# Reading a minibinder interface on 4-hydroxyphenylacetate decarboxylase activating enzyme

The surface in question lies on 4-hydroxyphenylacetate decarboxylase activating enzyme. It brings together a strand and loops near the target's N terminus with several helical segments, and it mixes hydrophobic, polar and charged side chains. The binder is a helical protein of 69 residues.

Target sequence: MEGTIFDIKEFSIHDGPGMRVTVFMKGCPLRCIWCHNPEGLKPRAQLLYRKNLCTHCGNCLLPCGHSECRPWKRCIHACANGCLAVSGQRVTEKETAEMVIQYNDFFNLSQGGVTISGGEPLLQADFVCALAKRLGGMHKAIQTSGYAEEETYQKVTDHFDLIMQDIKLADPEMHRKYAGVDNELILRNIAYLKRSGKQFVFRVPLIPGITDTDENLIQISKIAGDNPVELLKYNPLAGAKYDMLGMRFSLGEVRNREERFERFFRNAVLVE

Starting binder: MRKLTKEELERQLELVRRVGERRARKNPARREYFEKLFDNLERKARENVKDWEEVARLIFEFVRKMDAR

This is the structural model for those sequences.
Amino acid sequence: MEGTIFDIKEFSIHDGPGMRVTVFMKGCPLRCIWCHNPEGLKPRAQLLYRKNLCTHCGNCLLPCGHSECRPWKRCIHACANGCLAVSGQRVTEKETAEMVIQYNDFFNLSQGGVTISGGEPLLQADFVCALAKRLGGMHKAIQTSGYAEEETYQKVTDHFDLIMQDIKLADPEMHRKYAGVDNELILRNIAYLKRSGKQFVFRVPLIPGITDTDENLIQISKIAGDNPVELLKYNPLAGAKYDMLGMRFSLGEVRNREERFERFFRNAVLVE
Amino acid sequence: MRKLTKEELERQLELVRRVGERRARKNPARREYFEKLFDNLERKARENVKDWEEVARLIFEFVRKMDAR
Repeated sequence: MEGTIFDIKEFSIHDGPGMRVTVFMKGCPLRCIWCHNPEGLKPRAQLLYRKNLCTHCGNCLLPCGHSECRPWKRCIHACANGCLAVSGQRVTEKETAEMVIQYNDFFNLSQGGVTISGGEPLLQADFVCALAKRLGGMHKAIQTSGYAEEETYQKVTDHFDLIMQDIKLADPEMHRKYAGVDNELILRNIAYLKRSGKQFVFRVPLIPGITDTDENLIQISKIAGDNPVELLKYNPLAGAKYDMLGMRFSLGEVRNREERFERFFRNAVLVE
Repeated sequence: MRKLTKEELERQLELVRRVGERRARKNPARREYFEKLFDNLERKARENVKDWEEVARLIFEFVRKMDAR
């Protein structure tokens, strides 16, 4: 079974309990304007260009015989300054599991494991399920928006020990405006998750003026109830990857709101 | 298992070294700092080759410092 990933981060301490390896899946149906993983938006491989390293020498435009360079109409290997790279790699679940399993002893001692994240892992449900089966008894977490058909959500989450479910905006019009899709599927999958008996945590981004409003947090608190919530502060450095992809990051340097956000929730912790 | 053999320790340190190297390639400006952090981890870990809990704690501290700005 093949899938497309854009990164594997070993020894991650911010992507679930303990020390983890995080696998970043390519492709996402959402277009959150605050996304800090823009490589995950498109499902296919993309050329990265580090313009600040480019001397405009033209060497990458000279003909080369490398078959992997054909899609880019330039040689990705010719640059002496390392201006060009490809984001997106096709892998099998066997190859991916082999990369991850070598860290298992450390993860067991730290109560860690593997986290599947990205873009939206649910877009590659068959690969994610096959990978989860190969990981066996390792602790497995998935970070997801929950934007999928109910059958897909249920099938994939059955393979995971911890579901890290985002709740971004309660209002469907605001969700469409700032995240690119409405939240009906997400809310149905959250309702399923709450009755499923599975272990989960809600993740709530605190994006200034958008998701961190009193109105939104009050409504999200009603959705969350007594269930555990992680509140995620906005990282203004999210824009760095946008330039390499030729994209514009609209939020930039907005400042985090001064607030005790935990006050809106029955069971929340702030994560920096 | 609570006790760590010297061979197990060296295997784990090699994995951690590779992680540090990959992160240094993504952030070359911090390479010398990461190398010093790893040298310190390696020394402390070899002095404390008693159990997995102690080595895991040292590795967690190393990662935290490496990911700090």

Every structure and binding outcome here comes from computation, and none from experiment. Each variant is built on, and compared with, the best design so far, called the incumbent. The first incumbent is the starting binder, which the modelling cannot place reliably on the target. All replacements are in the binder.

## Variant 1

Does V63A + R64A + D67G impair binding to the target?

Prediction: No, it stays about the same. These replacements shorten side chains in the binder's third helix. Neither design has a dependable placement, so there are no contacts to compare, and the starting binder remains the incumbent.

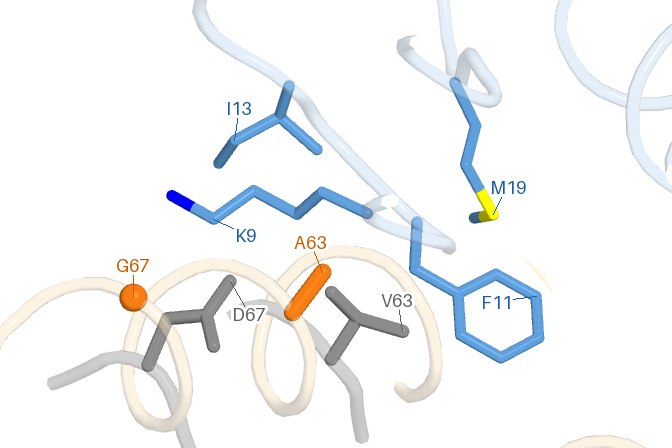
V63A and D67G with target Lys9, Phe11, Ile13 and Met19; in the close-ups, old side chains are gray, new ones orange and target residues blue. The close-ups each come from a single predicted structure, whose polar contacts are dashed; the text goes by what most predictions agree on, which may be fewer bonds.

## Variant 2

Does L15Y + E53Y + V55I weaken or strengthen binding?

Prediction: It weakens binding. The binder gains a tyrosine in each of its first and third helices, and a slightly larger branched residue at position 55. Its position on the target is still uncertain, so contacts cannot explain the decline. The set is discarded.

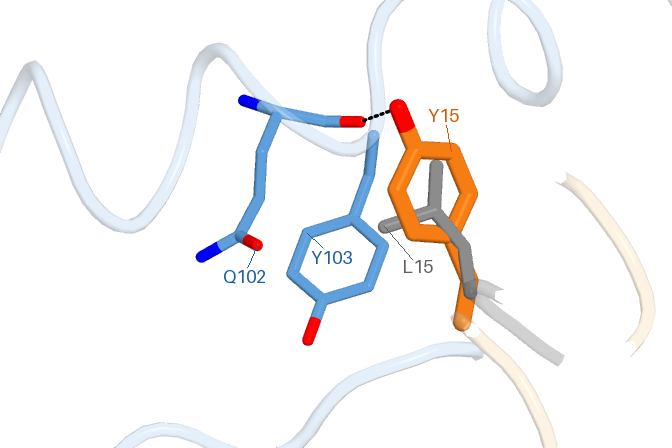
L15Y with target Gln102 and Tyr103.

## Variant 3

How does R18Y + I59F + F60W stack up against the incumbent on binding?

Prediction: Roughly level. Introducing or enlarging aromatic rings in the first and third helices yields no convincing complex, and the incumbent stays.

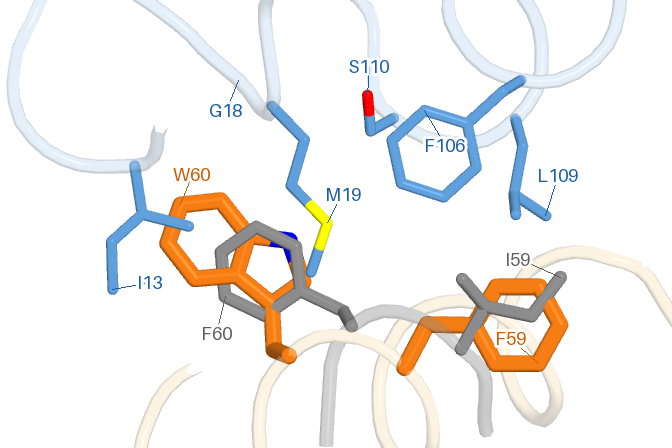
F60W and I59F with target Ile13, Gly18, Met19, Phe106, Leu109 and Ser110.

## Variant 4

What is your best estimate: does A29E + A56M strengthen, weaken or preserve binding?

Prediction: It strengthens binding greatly, by this estimate. The binder now has a well-defined placement. Its Met56, in the third helix, nestles against target Met19, Phe106 and Leu109, while its loop residue Glu29 hydrogen-bonds to target Asn52.

A long, flexible methionine can plausibly fill hydrophobic space that alanine cannot reach, and glutamate adds a polar attachment elsewhere. Either or both may be responsible. This variant becomes the incumbent.

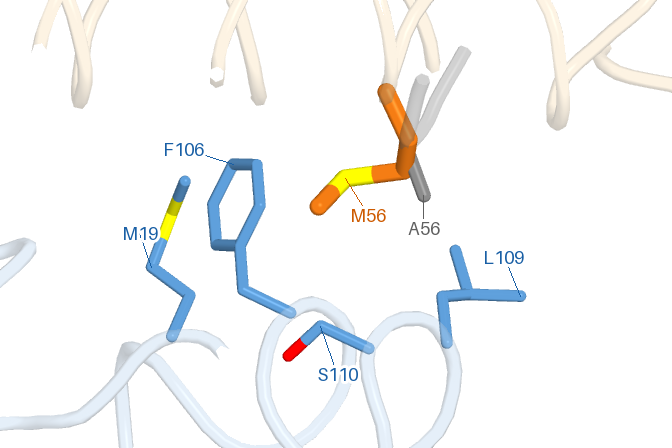
A56M with target Met19, Phe106, Leu109 and Ser110.

## Variant 5

Is Q12R + V55F + R64E harmful or helpful to binding?

Prediction: Helpful, apparently. In the binder's first helix, Gln12 rests against target Phe106. Arg12 keeps that contact and also forms a salt bridge with target Asp105, suiting the acidic spot.

In the third helix, neither valine nor phenylalanine at 55 touches the target consistently, and Glu64 lies against target Ile13 as arginine does. The salt bridge is the visible gain, though it is not tested alone. All three replacements carry forward.

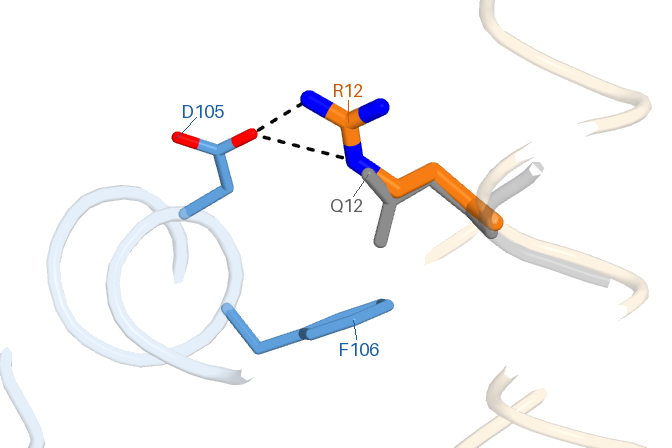
Q12R with target Asp105 and Phe106.

## Variant 6

After V19I + F60Y, does the binder hold the target more or less avidly?

Prediction: Less avidly, it seems. Binder Ile19, in the first helix, meets the same target residues as valine: Glu10, Phe11 and Tyr103. Binder Phe60 sits against target Ile13, Met19 and Ser110; tyrosine gives up Ser110 and hydrogen-bonds to the Met19 backbone.

Binder Phe55 reaches target Phe106, but binder Leu15 leaves it, and binder Arg23 loses its hydrogen bond to the target's Phe11 backbone. The extra bulk may unsettle the fit. The incumbent stands.

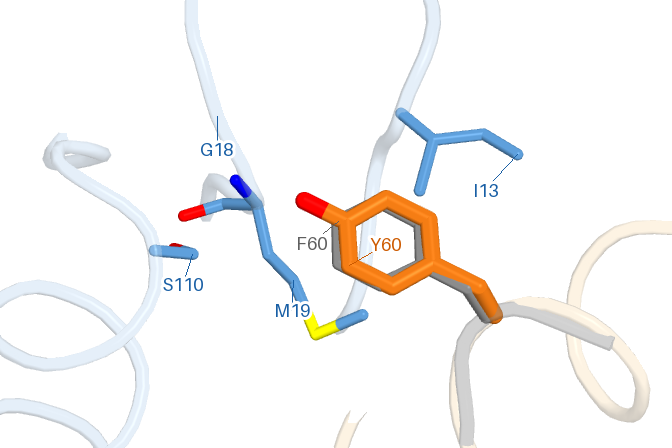
F60Y with target Ile13, Gly18, Met19 and Ser110.

## Variant 7

Does R23Q + F60L impair binding to the target?

Prediction: Yes, binding is impaired. Binder Arg23, in the first helix, hydrogen-bonds to the backbone of target Glu10 and Phe11, despite lying near the like-charged Lys9. The shorter glutamine makes no lasting contact. Binder Leu60 keeps target Met19 but loses Ile13 and Ser110, and binder Ile59 and Glu64 also lose contacts.

Both replacements reduce reach, which probably explains the decline. Neither is kept.

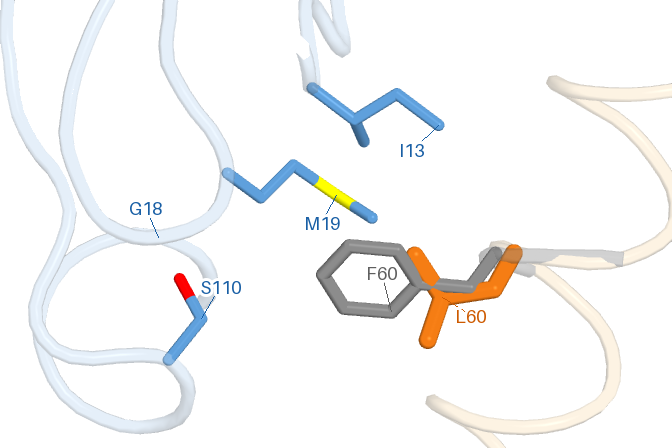
F60L with target Ile13, Gly18, Met19 and Ser110.

## Variant 8

Does W52S + V63A weaken or strengthen binding?

Prediction: It strengthens binding. Both third-helix positions shrink yet keep their partners: target Leu109 for Ser52, and target Phe11 and Ile13 for Ala63. Binder Leu15, Phe55 and Phe62 gain contact with target Gln102, Phe106 and Phe11, respectively.

Smaller side chains may let the helix settle closer, outweighing the loss of binder Arg12's salt bridge and Arg23's hydrogen bond to the target's Phe11 backbone. V63A brings no evident gain in variant 1, but that binder has no defined interface. This pair joins the incumbent.

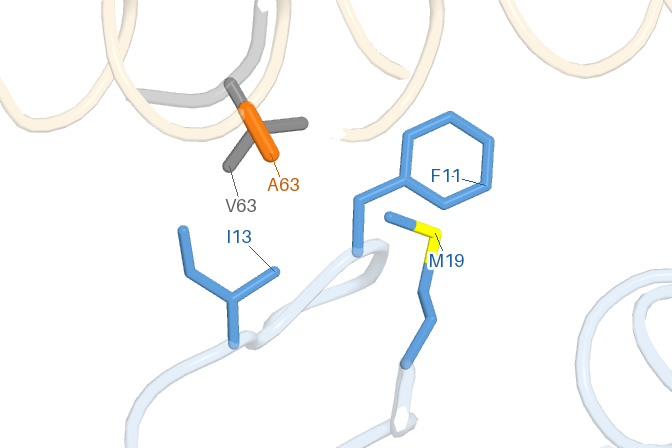
V63A with target Phe11, Ile13 and Met19.

## Variant 9

How does F55L + M66V stack up against the incumbent on binding?

Prediction: Behind it. Binder Phe55 now leans on target Phe106, and binder Met66 grazes target Phe11. Neither shorter replacement maintains contact. Binder Arg12 regains its salt bridge to target Asp105, and binder Arg23 moves away from target Lys9, but these changes apparently cannot make up for the lost hydrophobic contact. The incumbent is unchanged.

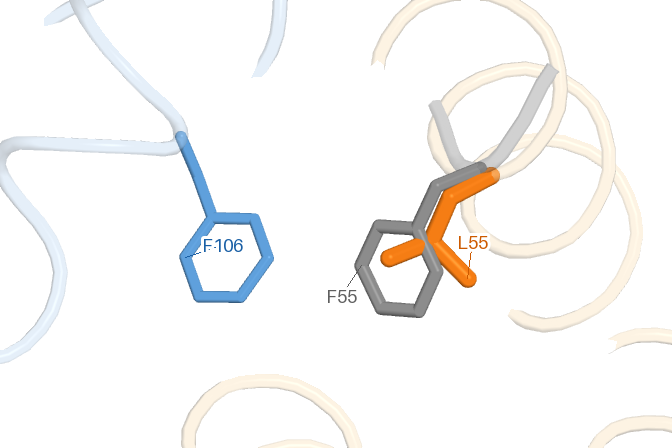
F55L with target Phe106.

## Variant 10

What is your best estimate: does R11Y + E29D + F55N strengthen, weaken or preserve binding?

Prediction: It weakens binding severely, by this estimate. In the incumbent, binder Arg11 in the first helix pairs with target Asp105, and binder Glu29 pairs with target Arg50 while touching Leu53. Tyrosine removes the positive charge, aspartate shortens the acidic arm, and asparagine puts a polar group where binder Phe55 meets target Phe106.

No reliable placement remains, and any of these changes could contribute. The variant is dropped.

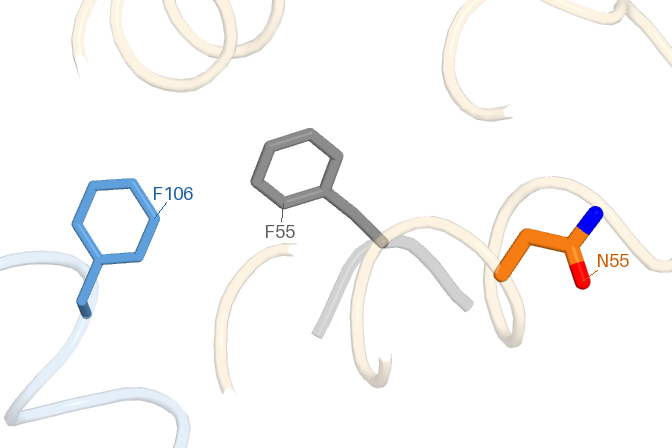
F55N with target Phe106, the variant overlaid on the incumbent's pose.

## Variant 11

Is V16T + L41A + I59A + F62L harmful or helpful to binding?

Prediction: Helpful, apparently. Binder Thr16, in the first helix, keeps valine's contact with target Phe11 but loses Phe106. In the third helix, Ala59 keeps only target Met19, giving up Phe11 and Phe106, while Leu62 still meets target Phe11. Position 41, in the second helix, has no persistent target contact either way.

The gains appear elsewhere. Binder Arg23 trades target Lys9 and the Glu10 backbone for a salt bridge with Asp7 and a hydrogen bond to the Ile8 backbone. Binder Leu15's backbone hydrogen-bonds to target Tyr103. Reduced bulk may permit this better polar pairing. All four replacements carry forward.

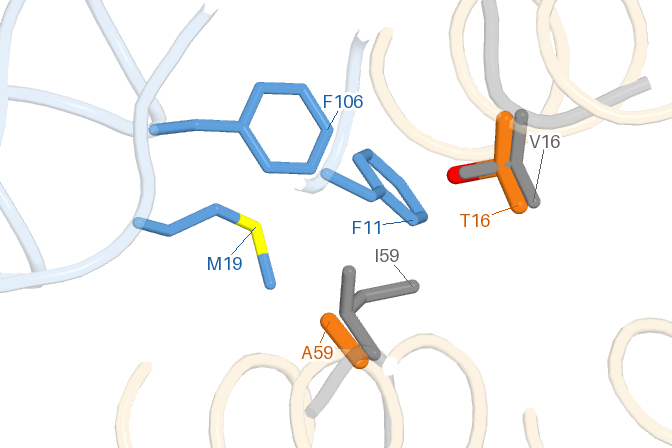
I59A and V16T with target Phe11, Met19 and Phe106.

## Variant 12

After E29A + F60H + E64D, does the binder hold the target more or less avidly?

Prediction: Much less avidly, it seems. Alanine cannot make binder Glu29's salt bridge to target Arg50. Histidine is smaller and more polar than binder Phe60, which covers target Ile13, Gly18, Met19 and Ser110. Aspartate shortens the side chain at 64, beside target Ile13.

The complex becomes too uncertain to show which loss matters most, and the incumbent is retained.

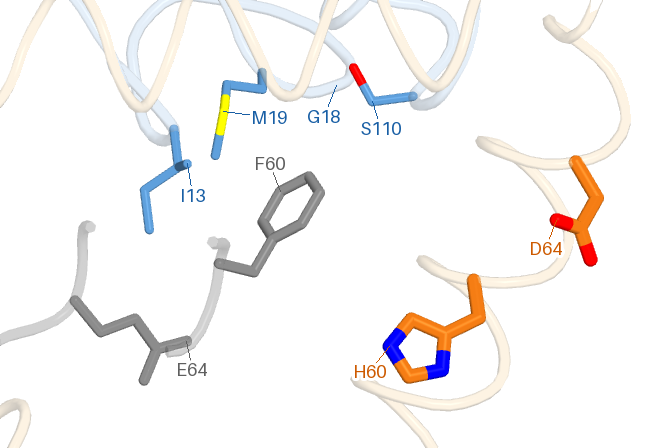
F60H and E64D with target Ile13, Gly18, Met19 and Ser110, the variant overlaid on the incumbent's pose.

## Variant 13

Does R22S + R23E + F55M + F60E impair binding to the target?

Prediction: Yes, severely. The binder's Arg22 and Arg23 form salt bridges with target Glu10 and Asp7, respectively. This variant removes one charge, reverses the other, and replaces the rings at 55 and 60.

The binder moves to a different pose: its Ser22 and Glu60 find no stable partner, Glu23 brushes target Leu109, and Met55 meets target Leu237. Poor matches to both the acidic and hydrophobic regions probably drive the move. The set is rejected.

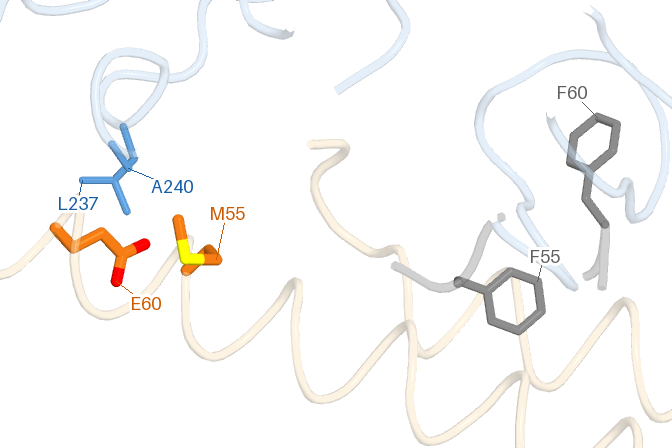
F60E and F55M with target Leu237 and Ala240, the incumbent overlaid on the variant's pose.

## Variant 14

Does R22Q + P28D + A63V + D67E weaken or strengthen binding?

Prediction: It weakens binding sharply, and the placement becomes unreliable. Glutamine cannot preserve binder Arg22's salt bridge to target Glu10. Aspartate replaces the loop's rigid Pro28, which rests on target Arg50 and Leu53. Valine restores bulk beside target Phe11 and Ile13, and glutamate lengthens binder Asp67, the partner of target Lys9.

Earlier well-placed designs contain Val63, so it is not inherently incompatible with this site. The cause remains unresolved, and the incumbent stays.

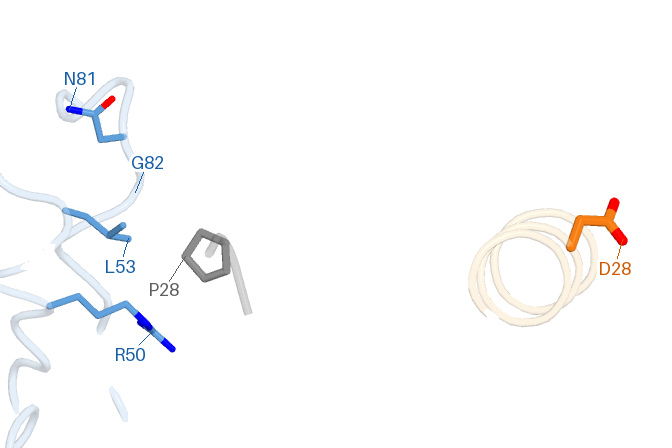
P28D with target Arg50, Leu53, Asn81 and Gly82, the variant overlaid on the incumbent's pose.

## Variant 15

How does F55I + F60E stack up against the incumbent on binding?

Prediction: Far behind it. Isoleucine removes the ring that meets target Phe106, and glutamate puts a charge where binder Phe60 covers target Ile13 and Met19. No credible complex results, even with the binder's arginines intact. Burying a carboxylate is probably costly, although F55I may share responsibility. Both are discarded.

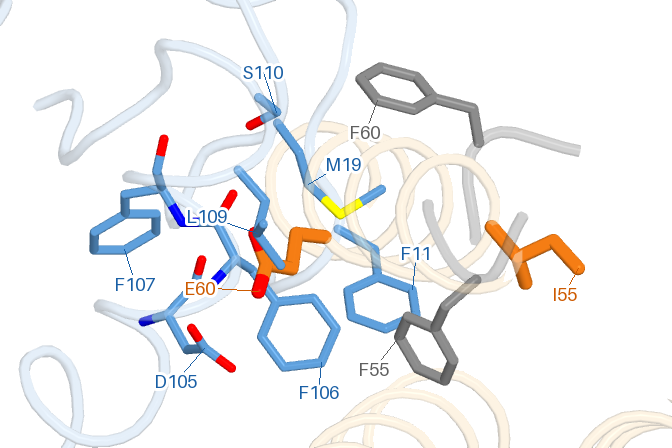
F60E and F55I with target Phe11, Met19, Asp105, Phe106, Phe107, Leu109 and Ser110, the variant overlaid on the incumbent's pose.

## Variant 16

What is your best estimate: does R22A + M56H + A63V + E64W strengthen, weaken or preserve binding?

Prediction: It weakens binding greatly, by this estimate. Alanine removes the salt bridge to target Glu10. Histidine substitutes a polar ring for the methionine lying against target Met19, Phe106 and Leu109. Valine and tryptophan both add bulk by target Ile13.

Lost charge pairing, polarity and crowding could each help explain why the binder no longer settles in a definite position. The incumbent remains.

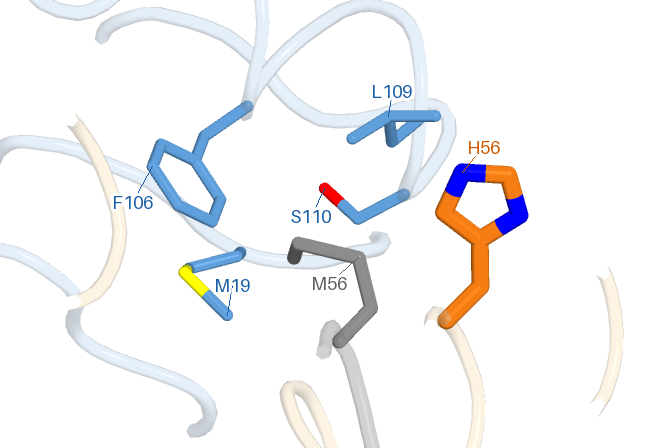
M56H with target Met19, Phe106, Leu109 and Ser110.

## Variant 17

Is L15F + M56I + A63S harmful or helpful to binding?

Prediction: Very harmful, apparently. Binder Leu15 fits against target Gln102, Tyr103 and Phe106, where phenylalanine may be too large. Isoleucine at 56 stays hydrophobic but is branched and shorter than methionine. Serine at 63 brings a hydroxyl toward target Phe11 and Ile13.

The placement is again uncertain, suggesting that even fairly conservative replacements can together spoil the fit. None is kept.

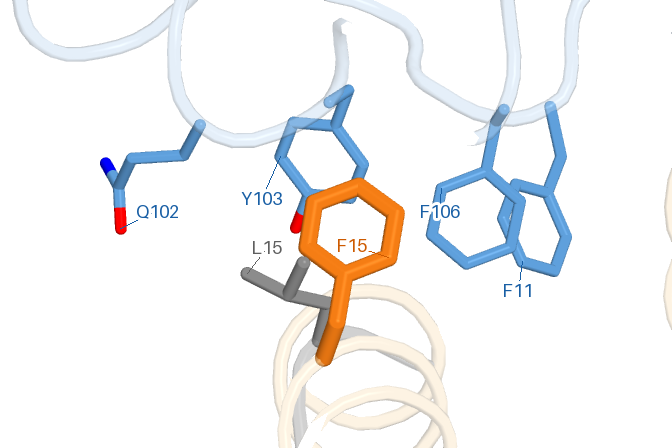
L15F with target Phe11, Gln102, Tyr103 and Phe106, the variant overlaid on the incumbent's pose.

## The best design

Variant 11 is the overall best, with a confidently modelled interface and far better predicted binding than the start. It accumulates Q12R + V16T + A29E + L41A + W52S + V55F + A56M + I59A + F62L + V63A + R64E.

Final binder: MRKLTKEELERRLELTRRVGERRARKNPERREYFEKLFDNAERKARENVKDSEEFMRLAFELAEKMDAR

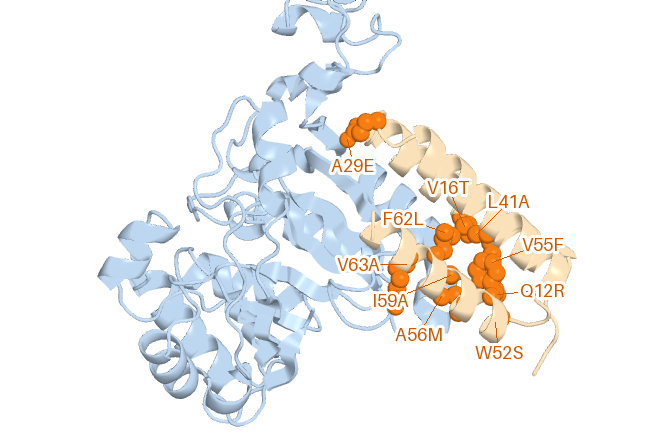
The whole final complex, with the target pale blue, the binder pale orange and side chains that differ from the start as orange spheres.

## What this target wants from a binder

The predictions favor a hydrophobic center with closely matched shapes. Binder Met56 meets target Met19, Phe106 and Leu109, while binder Phe60 covers target Ile13, Gly18 and Met19. Binder Phe55 and Leu15 also contact target Phe106. Around these, the predictions favor small or moderate side chains: the binder's Thr16, Ser52, Ala59, Leu62 and Ala63.

At the rim, they favor complementary charges. Binder Arg12 pairs with target Asp105, Arg22 with target Glu10, and Arg23 and Lys26 with target Asp7. Binder Glu29 and Asp67 pair with target Arg50 and Lys9, respectively.

The computed results argue against polar or charged replacements at binder positions 55, 56 and 60, added bulk at 15 and 63, and giving up the long charged side chains at 22, 23 and 29. Because every variant combines replacements, these preferences are inferences from recurring patterns and modelled contacts.